The target is a LysR family transcriptional regulator from Streptococcus.

Target sequence: MDIRVLQYFVSIAEEKSISKAAQKRHITQPTLSRQMKDLEEELGTQLLHRGSREISLTEDGHYLYNRALEILSLVDKTTNNLVDKGPISGPIAIGAAEGRSIKTVIDQAKAFQEEFPNTRLDVTSGNADDIIEKINAGILDLGIVAREVNHEHFKSMALPSQEAWGVLLPKDHPLASQKSLQLKDLEPYPLIITNQKEGRNLFLERVGKKAKLAATFNLVYNASLMVESGMGVAITWPNLINTDSPTGPLTFIPLTDDLPDINLHLIWKRNSQQSRVVQSFLKFLKENL

Starting minibinder: MEEIIAEGYRRLNAAFREEVSIFKESLASADGPGASQAAREAFDRGLMRATQRLIRYVEEEQQ

Structure prediction before any mutation:
């Protein structure tokens, strides 16, 4: 097995066709088909289902595909730094927590793309744990997270933002007439809260012993659908869901509890070589934020 | 620059072939599905270590 065989395997998985992948890779279909059979023999398992109109992955095929994406991403970043004497181009992979203040980075990314039109922003939404894991695995270049990181392993830059906690609930909810709430006021109602253990445990403890966890989420839009369906009330940040519409079903009420401030940080791995486009984007952010 | 990349790929591909050989030996001696899963996880970690050695090689040659 070599890196080129992994590239071929990924191409087959994405095109769902050995013929189309062979065309894209500028090799013959019989050669590509043979190399996949050799790979399967070498690993002692099947990776592809071939008996249909469309190629699909086996269970082991999905496992290898996910690993191959991580490996190829790291290799491409490493080799692009060596050979890139041309214009700034290519992908910037960024993971972000959902927060309105992330728009500051998005506006700068748009301005950066106007200067460097052959660049692409690849955004993944997730919580801090997911983002940190993907940065360590080389899948993401950058992360935007709402907590401090280990500075032995990460560099960070504070973003011009401050998020505060509140409650997303239906406009006809008994609490919807309040100007503000405390976490203890939520005890009678089912809760929809972050899937991150520390935040979840903090909120459940502060709400009270009779607190009922109805759901967890990592994506605020999905939490808003749960609230709209009457599953419970969600603890989240303001301005993620439009609650200003007079015809909209939801409202947002701020919490007054003494909770840790939420500040966003742009993070990246300390001892990782970033691609030239990522280095240029980081410089651009530092100069314009 | 092209020479660094070509050497980097040679090192990476050699490390991948070694990891495949270790994996095949581990599967051949595996006793039950728990041992097979452990061999797959070790193979996975081995591929990532080989990739990180490529990164380190490139960083050293850039300095």
């Amino acid at each position: 097995m070599d890196i080129r065989v992994l590239q071929y395997f990924v191409s087959i998985a994405e095109e769902k066709s050995i013929s189309k992948a062979a065309q894209k890779r500028h090799i013959t279909q019989p050669t590509l088909s043979r190399q996949m059979k050799d790979l399967e023999e070498e690993l002692g398992t099947q990776l592809l289902h071939r008996g249909s109109r469309e190629i699909s992955l086996t269970e082991d095929g999905h496992y290898l595909y996910n690993r191959a994406l991580e490996i190829l991403s790291l290799v491409d970043k490493t080799t692009n730094n060596l050979v890139d004497k041309g214009p700034i181009s290519g992908p910037i992979a960024i993971g972000a927590a959902e927060g309105r203040s992330i728009k500051t980075v998005i506006d700068q990314a748009k301005a950066f793309q106007e200067e460097f039109p052959n660049t692409r922003l690849d955004v993944t939404s997730g919580n801090a744990d997911d983002i940190i894991e993907k940065i360590n695995a080389g899948i993401l270049d950058l992360g935007i997270v709402a907590r401090e990181v280990n500075h032995e392993h990460f560099k960070s830059m504070a973003l011009p933002s401050q998020e505060a906690w509140g409650v997303l609930l239906p406009k006809d909810h008994p609490l919807a007439s309040q100007k503000s709430l405390q976490l203890k006021d939520l005890e009678p109602y089912p809760l929809i809260i972050t899937n991150q253990k520390e935040g979840r445990n903090l909120f459940l403890e502060r709400v009270g012993k009779k607190a009922k966890l109805a759901a967890t989420f990592n994506l605020v839009y999905n939490a808003s659908l749960m609230v709209e369906s009457g599953m419970g009330v969600a603890i989240t940040w303001p301005n993620l869901i439009n609650t200003d519409s007079p015809t909209g079903p939801l409202t947002f009420i701020p919490l007054t509890d003494d909770l840790p401030d939420i500040n966003l940080h742009l993070i990246w791995k300390r001892n990782s070589q970033q691609s030239r486009v990522v280095q240029s984007f980081l410089k651009f952010l530092k100069e314009n934020l | 620059m092209e020479e660094i990349i070509a050497e980097g790929y040679r090192r990476l591909n050699a490390a991948f072939r070694e990891e495949v050989s270790i994996f095949k030996e581990s599967l051949a001696s595996a006793d039950g599905p728990g041992a097979s899963q452990a061999a797959r996880e070790a193979f996975d970690r081995g591929l990532m270590r080989a990739t990180q050695r490529l990164i380190r090689y490139v960083e050293e040659e850039q300095q």

Every structure and binding outcome here is a computed prediction, and none has been measured in an experiment.

We begin with F16S, in the binder's first helix, and predicted binding is greatly reduced. Phe16 lies against the target's Met1, Asp2, Ile3, Leu6 and Ile71, a mostly hydrophobic patch. With serine, the binder can no longer be placed reliably on the target. A small polar side chain probably cannot cover that surface as the ring does.

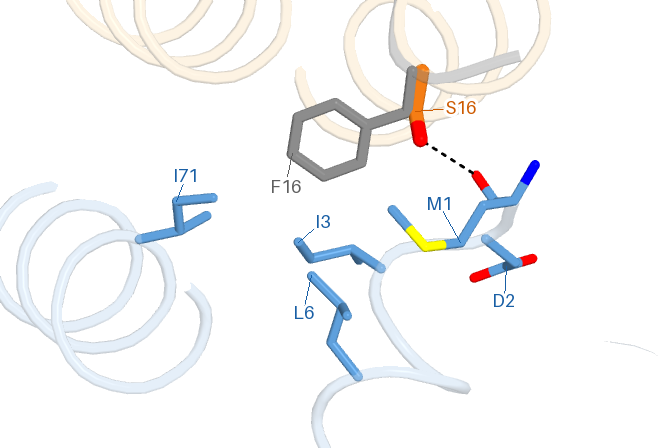
F16S is shown with the old side chain in gray, the new one in orange, and target Met1, Asp2, Ile3, Leu6 and Ile71 in blue. Each close-up shows one of several predicted models, with close polar atoms joined by dashes; the discussion ignores those that don't recur across predictions.

The next step, M48W in the second helix, gives a far poorer predicted binder than the starting design, our incumbent. Met48 rests against target Arg67, whereas the tryptophan variant has no dependable docked position. The large, rigid indole may fit badly where a flexible methionine can adapt.

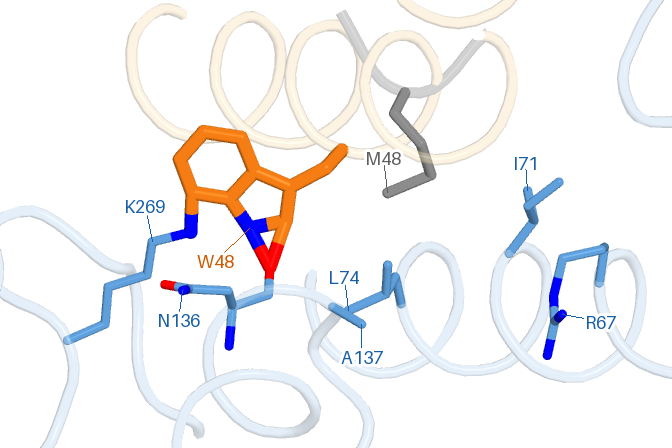
M48W is shown near target Arg67, Ile71 and Leu74.

Back in the first helix, K24G is expected to reduce affinity sharply. Lys24 only grazes target Glu42, so its contacts hardly explain why the modelled complex becomes uncertain. One possibility is that glycine, with its flexible backbone, weakens this stretch of helix.

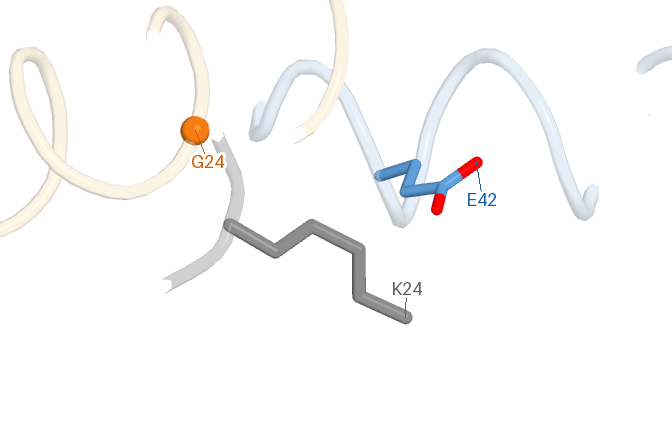
K24G appears beside target Glu42.

Now take M1S, in the loop at the binder's N terminus: predicted binding falls steeply. The binder's Met1 leans on target Leu82 and Val83, and with serine no convincing arrangement emerges. The starting design may depend on this hydrophobic contact to hold its end in place.

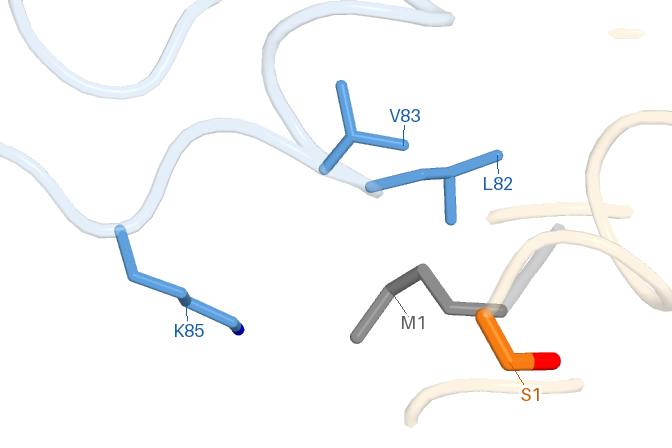
The binder's M1S replacement is shown with target Leu82, Val83 and Lys85.

E59K, late in the second helix, makes a much poorer predicted binder. Glu59 touches target Gln273 and hydrogen bonds to its backbone; with lysine, the binder's placement is unresolved. Reversing the charge may upset this region, though we have no trustworthy new contacts to check that against.

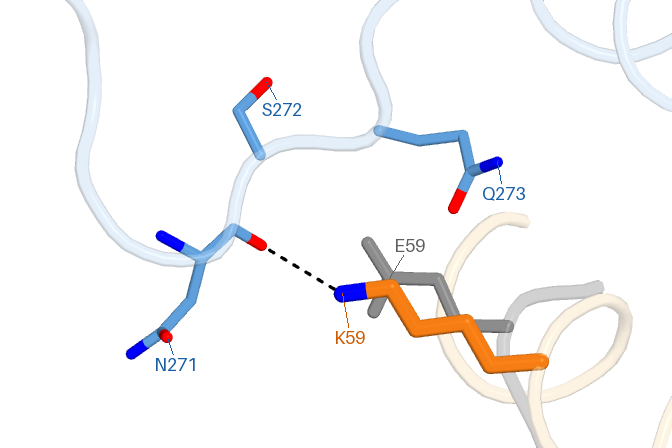
E59K is drawn alongside target Asn271, Ser272 and Gln273.

With D44G, in the second helix, predicted binding is improved, and this variant becomes the incumbent. Asp44 sits against target Tyr63 and forms a salt bridge with Arg67, while glycine merely brushes that arginine. Meanwhile, binder Met48 trades target Arg67 for Leu74. Removing the aspartate may let the helix settle into hydrophobic packing that is worth more than the salt bridge.

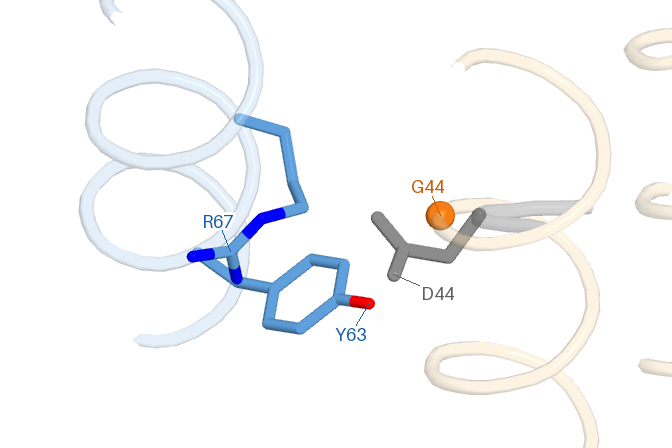
D44G is shown with target Tyr63 and Arg67.

One turn along, L47F greatly reduces predicted binding. Leu47 nestles against the target's Met1 and Ile71, but the phenylalanine variant cannot be docked with confidence. Both side chains are hydrophobic, so the likely problem is shape: a broad ring may not fit the space that leucine fills.

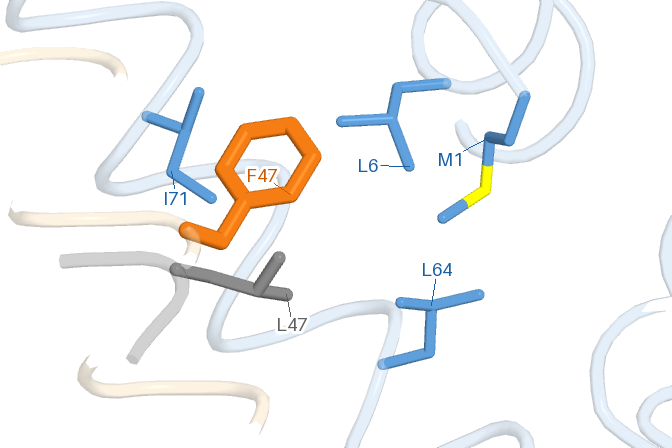
L47F appears among target Met1, Leu6, Leu64 and Ile71.

We return to M1S, now alongside Gly44, and get a better predicted binder, which we carry forward. In this background the binder's Met1 contacts target Leu82 but no longer Val83, and serine scarcely reaches Leu82. Those contacts do not explain the gain. Notice, though, that the same replacement has opposite outcomes before and after D44G, so its value depends on the rest of the design.

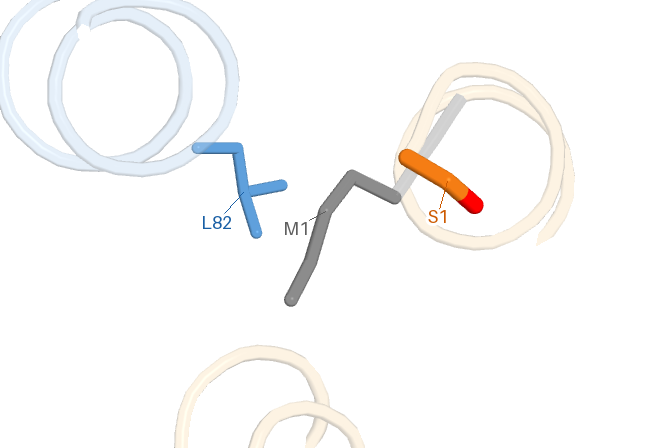
The binder's M1S replacement is drawn next to target Leu82.

L54F, in the second helix, is expected to enhance affinity, and it joins Ser1 and Gly44 in the incumbent. Leu54 contacts target Val75; phenylalanine keeps that contact and extends to Thr78 and Thr79. Threonine offers a methyl group as well as a hydroxyl, so the ring plausibly buries more nonpolar surface along this target helix.

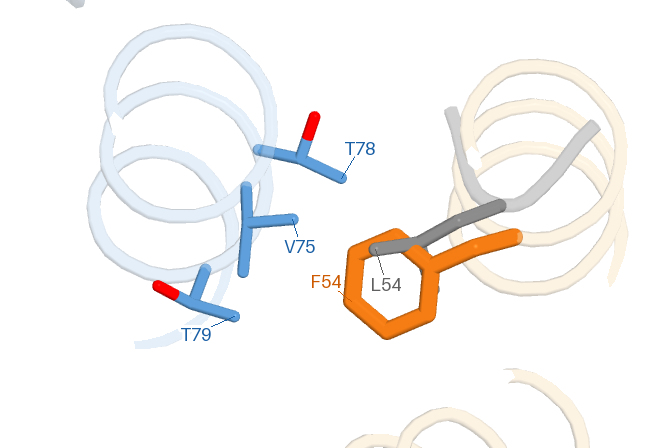
L54F is shown against target Val75, Thr78 and Thr79.

Next door, I55L gives a poorer predicted binder, so isoleucine stays. Ile55 touches target Leu74, and leucine adds Thr78. Elsewhere, binder Tyr9 gains target Thr79, but binder Phe54 loses it and binder Ile4 leaves target Leu82. Moving the side chain's branch point may shift the neighboring packing enough to outweigh the local gain.

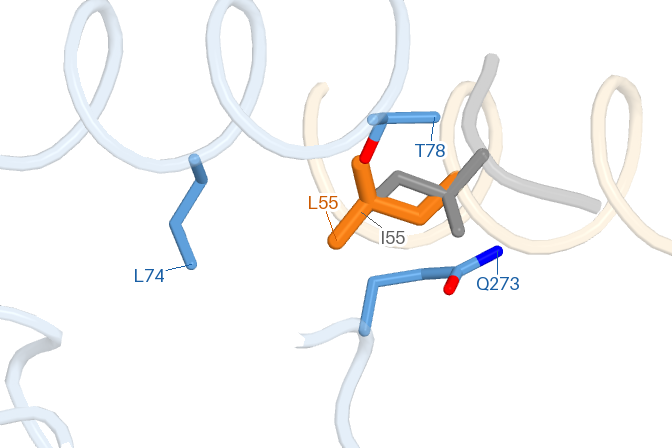
I55L appears with target Leu74, Thr78 and Gln273.

The step to I5V, early in the first helix, leaves predicted binding essentially unchanged. Valine meets target Thr79 and Leu82 just as isoleucine does, and binder Tyr9 picks up Thr79. The smaller branched side chain seems sufficient here, but the incumbent keeps Ile5.

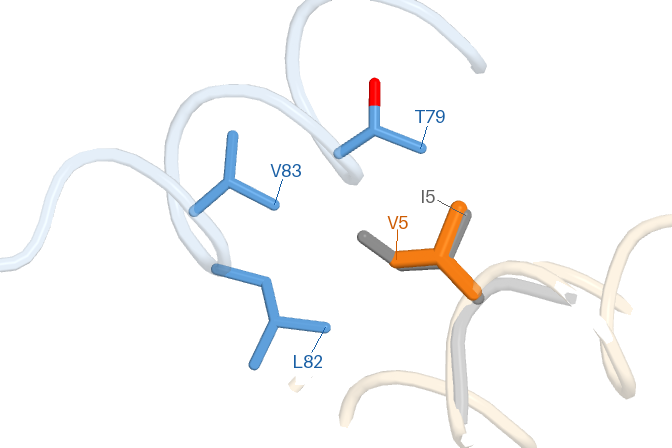
I5V is drawn with target Thr79, Leu82 and Val83.

With I55H, expected affinity is about the same, and the incumbent stands. Histidine retains the contact with target Leu74, reaches Gln273 and hydrogen bonds to Thr78. Binder Met48 and Thr51 gain target Ile71, while binder Ile4, Met48 and Phe54 lose target Leu82, Leu74 and Thr79, respectively. The new interactions may offset the lost packing in a way that leucine's do not.

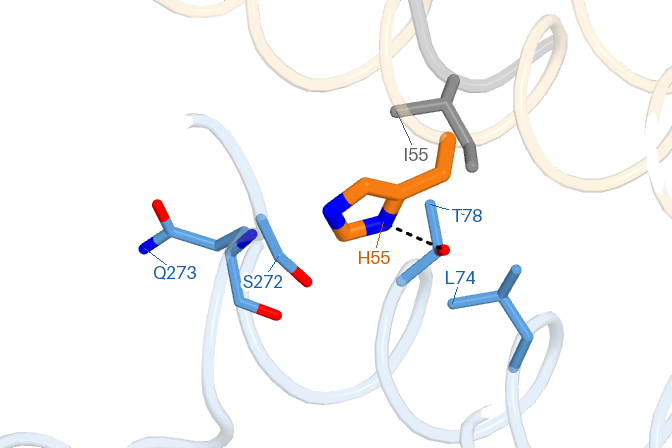
I55H is shown near target Leu74, Thr78, Ser272 and Gln273.

Y9S, in the first helix, makes little difference to predicted binding and is not kept. Tyr9 lies on target Ile3 and Val75, while serine makes no consistent contact. This suggests that a large residue can sit in the interface without contributing much.

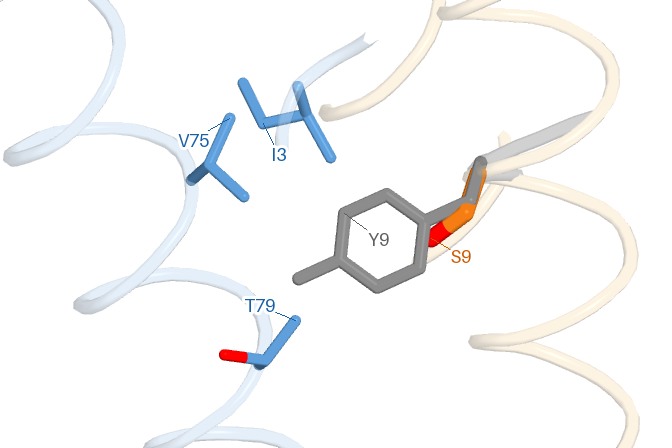
Y9S appears beside target Ile3, Val75 and Thr79.

Predicted binding holds level with E59Y, so the incumbent retains glutamate. Glu59 hydrogen bonds to target Gln273, and tyrosine finds no lasting partner. That bond looks dispensable here. The earlier result with lysine may therefore reflect its positive charge, or a more fragile starting design.

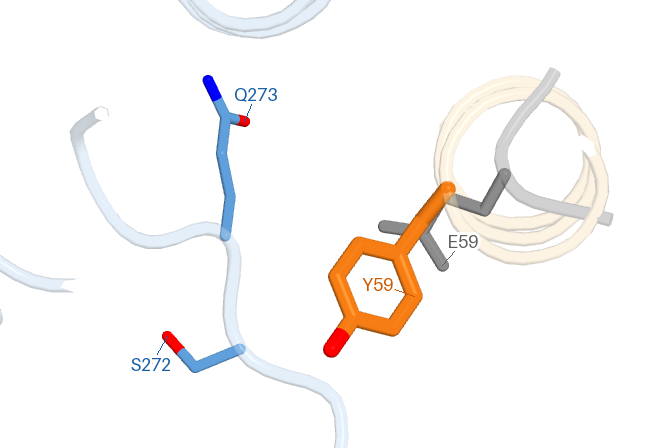
E59Y is drawn with target Ser272 and Gln273.

V20A, in the first helix, yields a better predicted binder and becomes the incumbent. Val20 contacts the target's Met1, Glu42 and Leu43, and alanine keeps only Glu42. Binder Phe43 now reaches target Met1, although binder Ile4 loses target Leu82. A smaller residue at position 20 may make room for the Phe43 ring to meet that methionine.

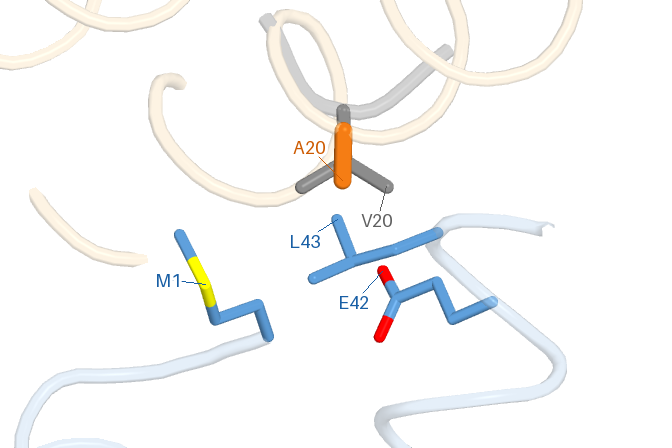
V20A is shown among target Met1, Glu42 and Leu43.

In the second helix, M48Y leaves expected affinity much as it was, and methionine stays. Met48 now contacts target Glu70 and Leu74; tyrosine keeps only Glu70, while binder Ile55 gains target Thr78. So an aromatic ring can be tolerated here. Tryptophan is larger and was tried in a different background, and we cannot separate those effects.

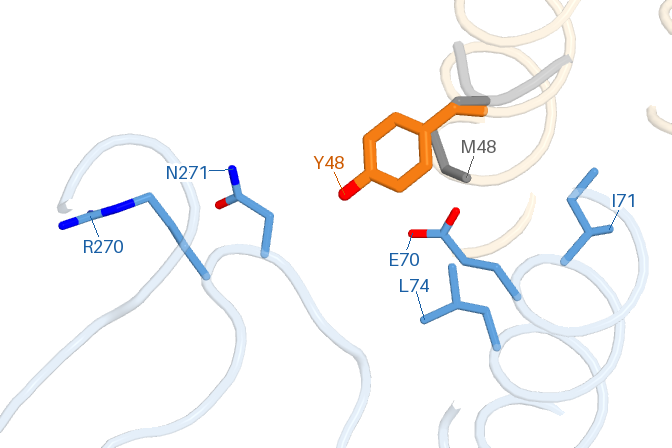
M48Y appears near target Glu70, Ile71 and Leu74.

With A20S, predicted binding is about unchanged, and alanine is retained. Both side chains touch target Glu42. Binder Arg17 gains contact with target Met1 and a salt bridge to Asp2, but binder Phe16 loses target Asp2 and Ile3, and binder Phe43 loses target Met1. These changes appear to balance, suggesting that small size matters more than polarity at position 20.

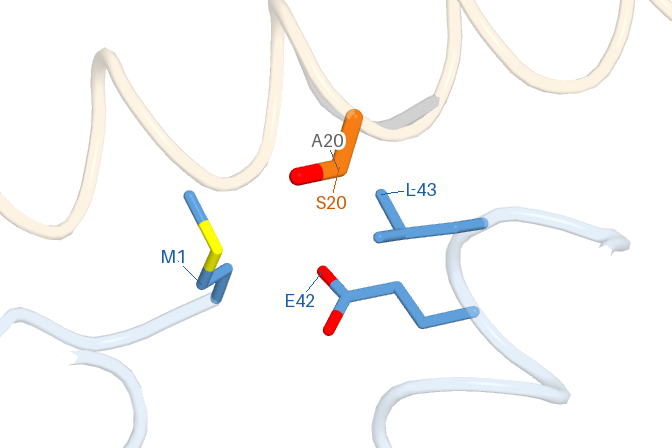
A20S is drawn beside target Met1, Glu42 and Leu43.

The best design of the series carries M1S, V20A, D44G and L54F. It is a far better predicted binder than the start, and its interface is modelled with confidence.

Final sequence: SEEIIAEGYRRLNAAFREEASIFKESLASADGPGASQAAREAFGRGLMRATQRFIRYVEEEQQ

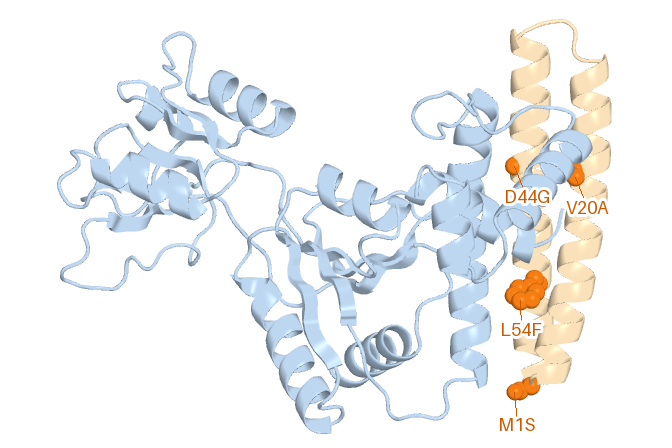
The whole final complex shows the target in pale blue and the binder in pale orange, with orange spheres marking the side chains that differ from the start.

So what does this target want? The predictions favor a largely hydrophobic face spread across both binder helices. They favor phenylalanine over serine at position 16, covering target Met1, Ile3, Leu6 and Ile71, and leucine over phenylalanine at 47, against target Met1 and Ile71. At 54 they prefer the larger phenylalanine, spanning target Val75, Thr78 and Thr79. At 55, beside target Leu74, isoleucine or histidine fares better than leucine.

Elsewhere they favor small residues: alanine or serine at binder position 20, glycine at 44 and, once that glycine is present, serine at 1. Positions 5, 9, 48 and 59 tolerate some change in the later designs. The final model also has binder Phe23 and Phe43 on target Leu43, binder Val58 on target Thr78 and Leu82, and salt bridges from binder Arg40 to target Glu59 and Asp60, though no replacement tests these.

The predictions argue against stripping the ring from binder position 16 or adding one at 47 and, at least in the starting background, against glycine at 24, tryptophan at 48 and lysine at 59. Overall, they favor side chains sized to their own patch of the target that also leave their neighbors room to pack.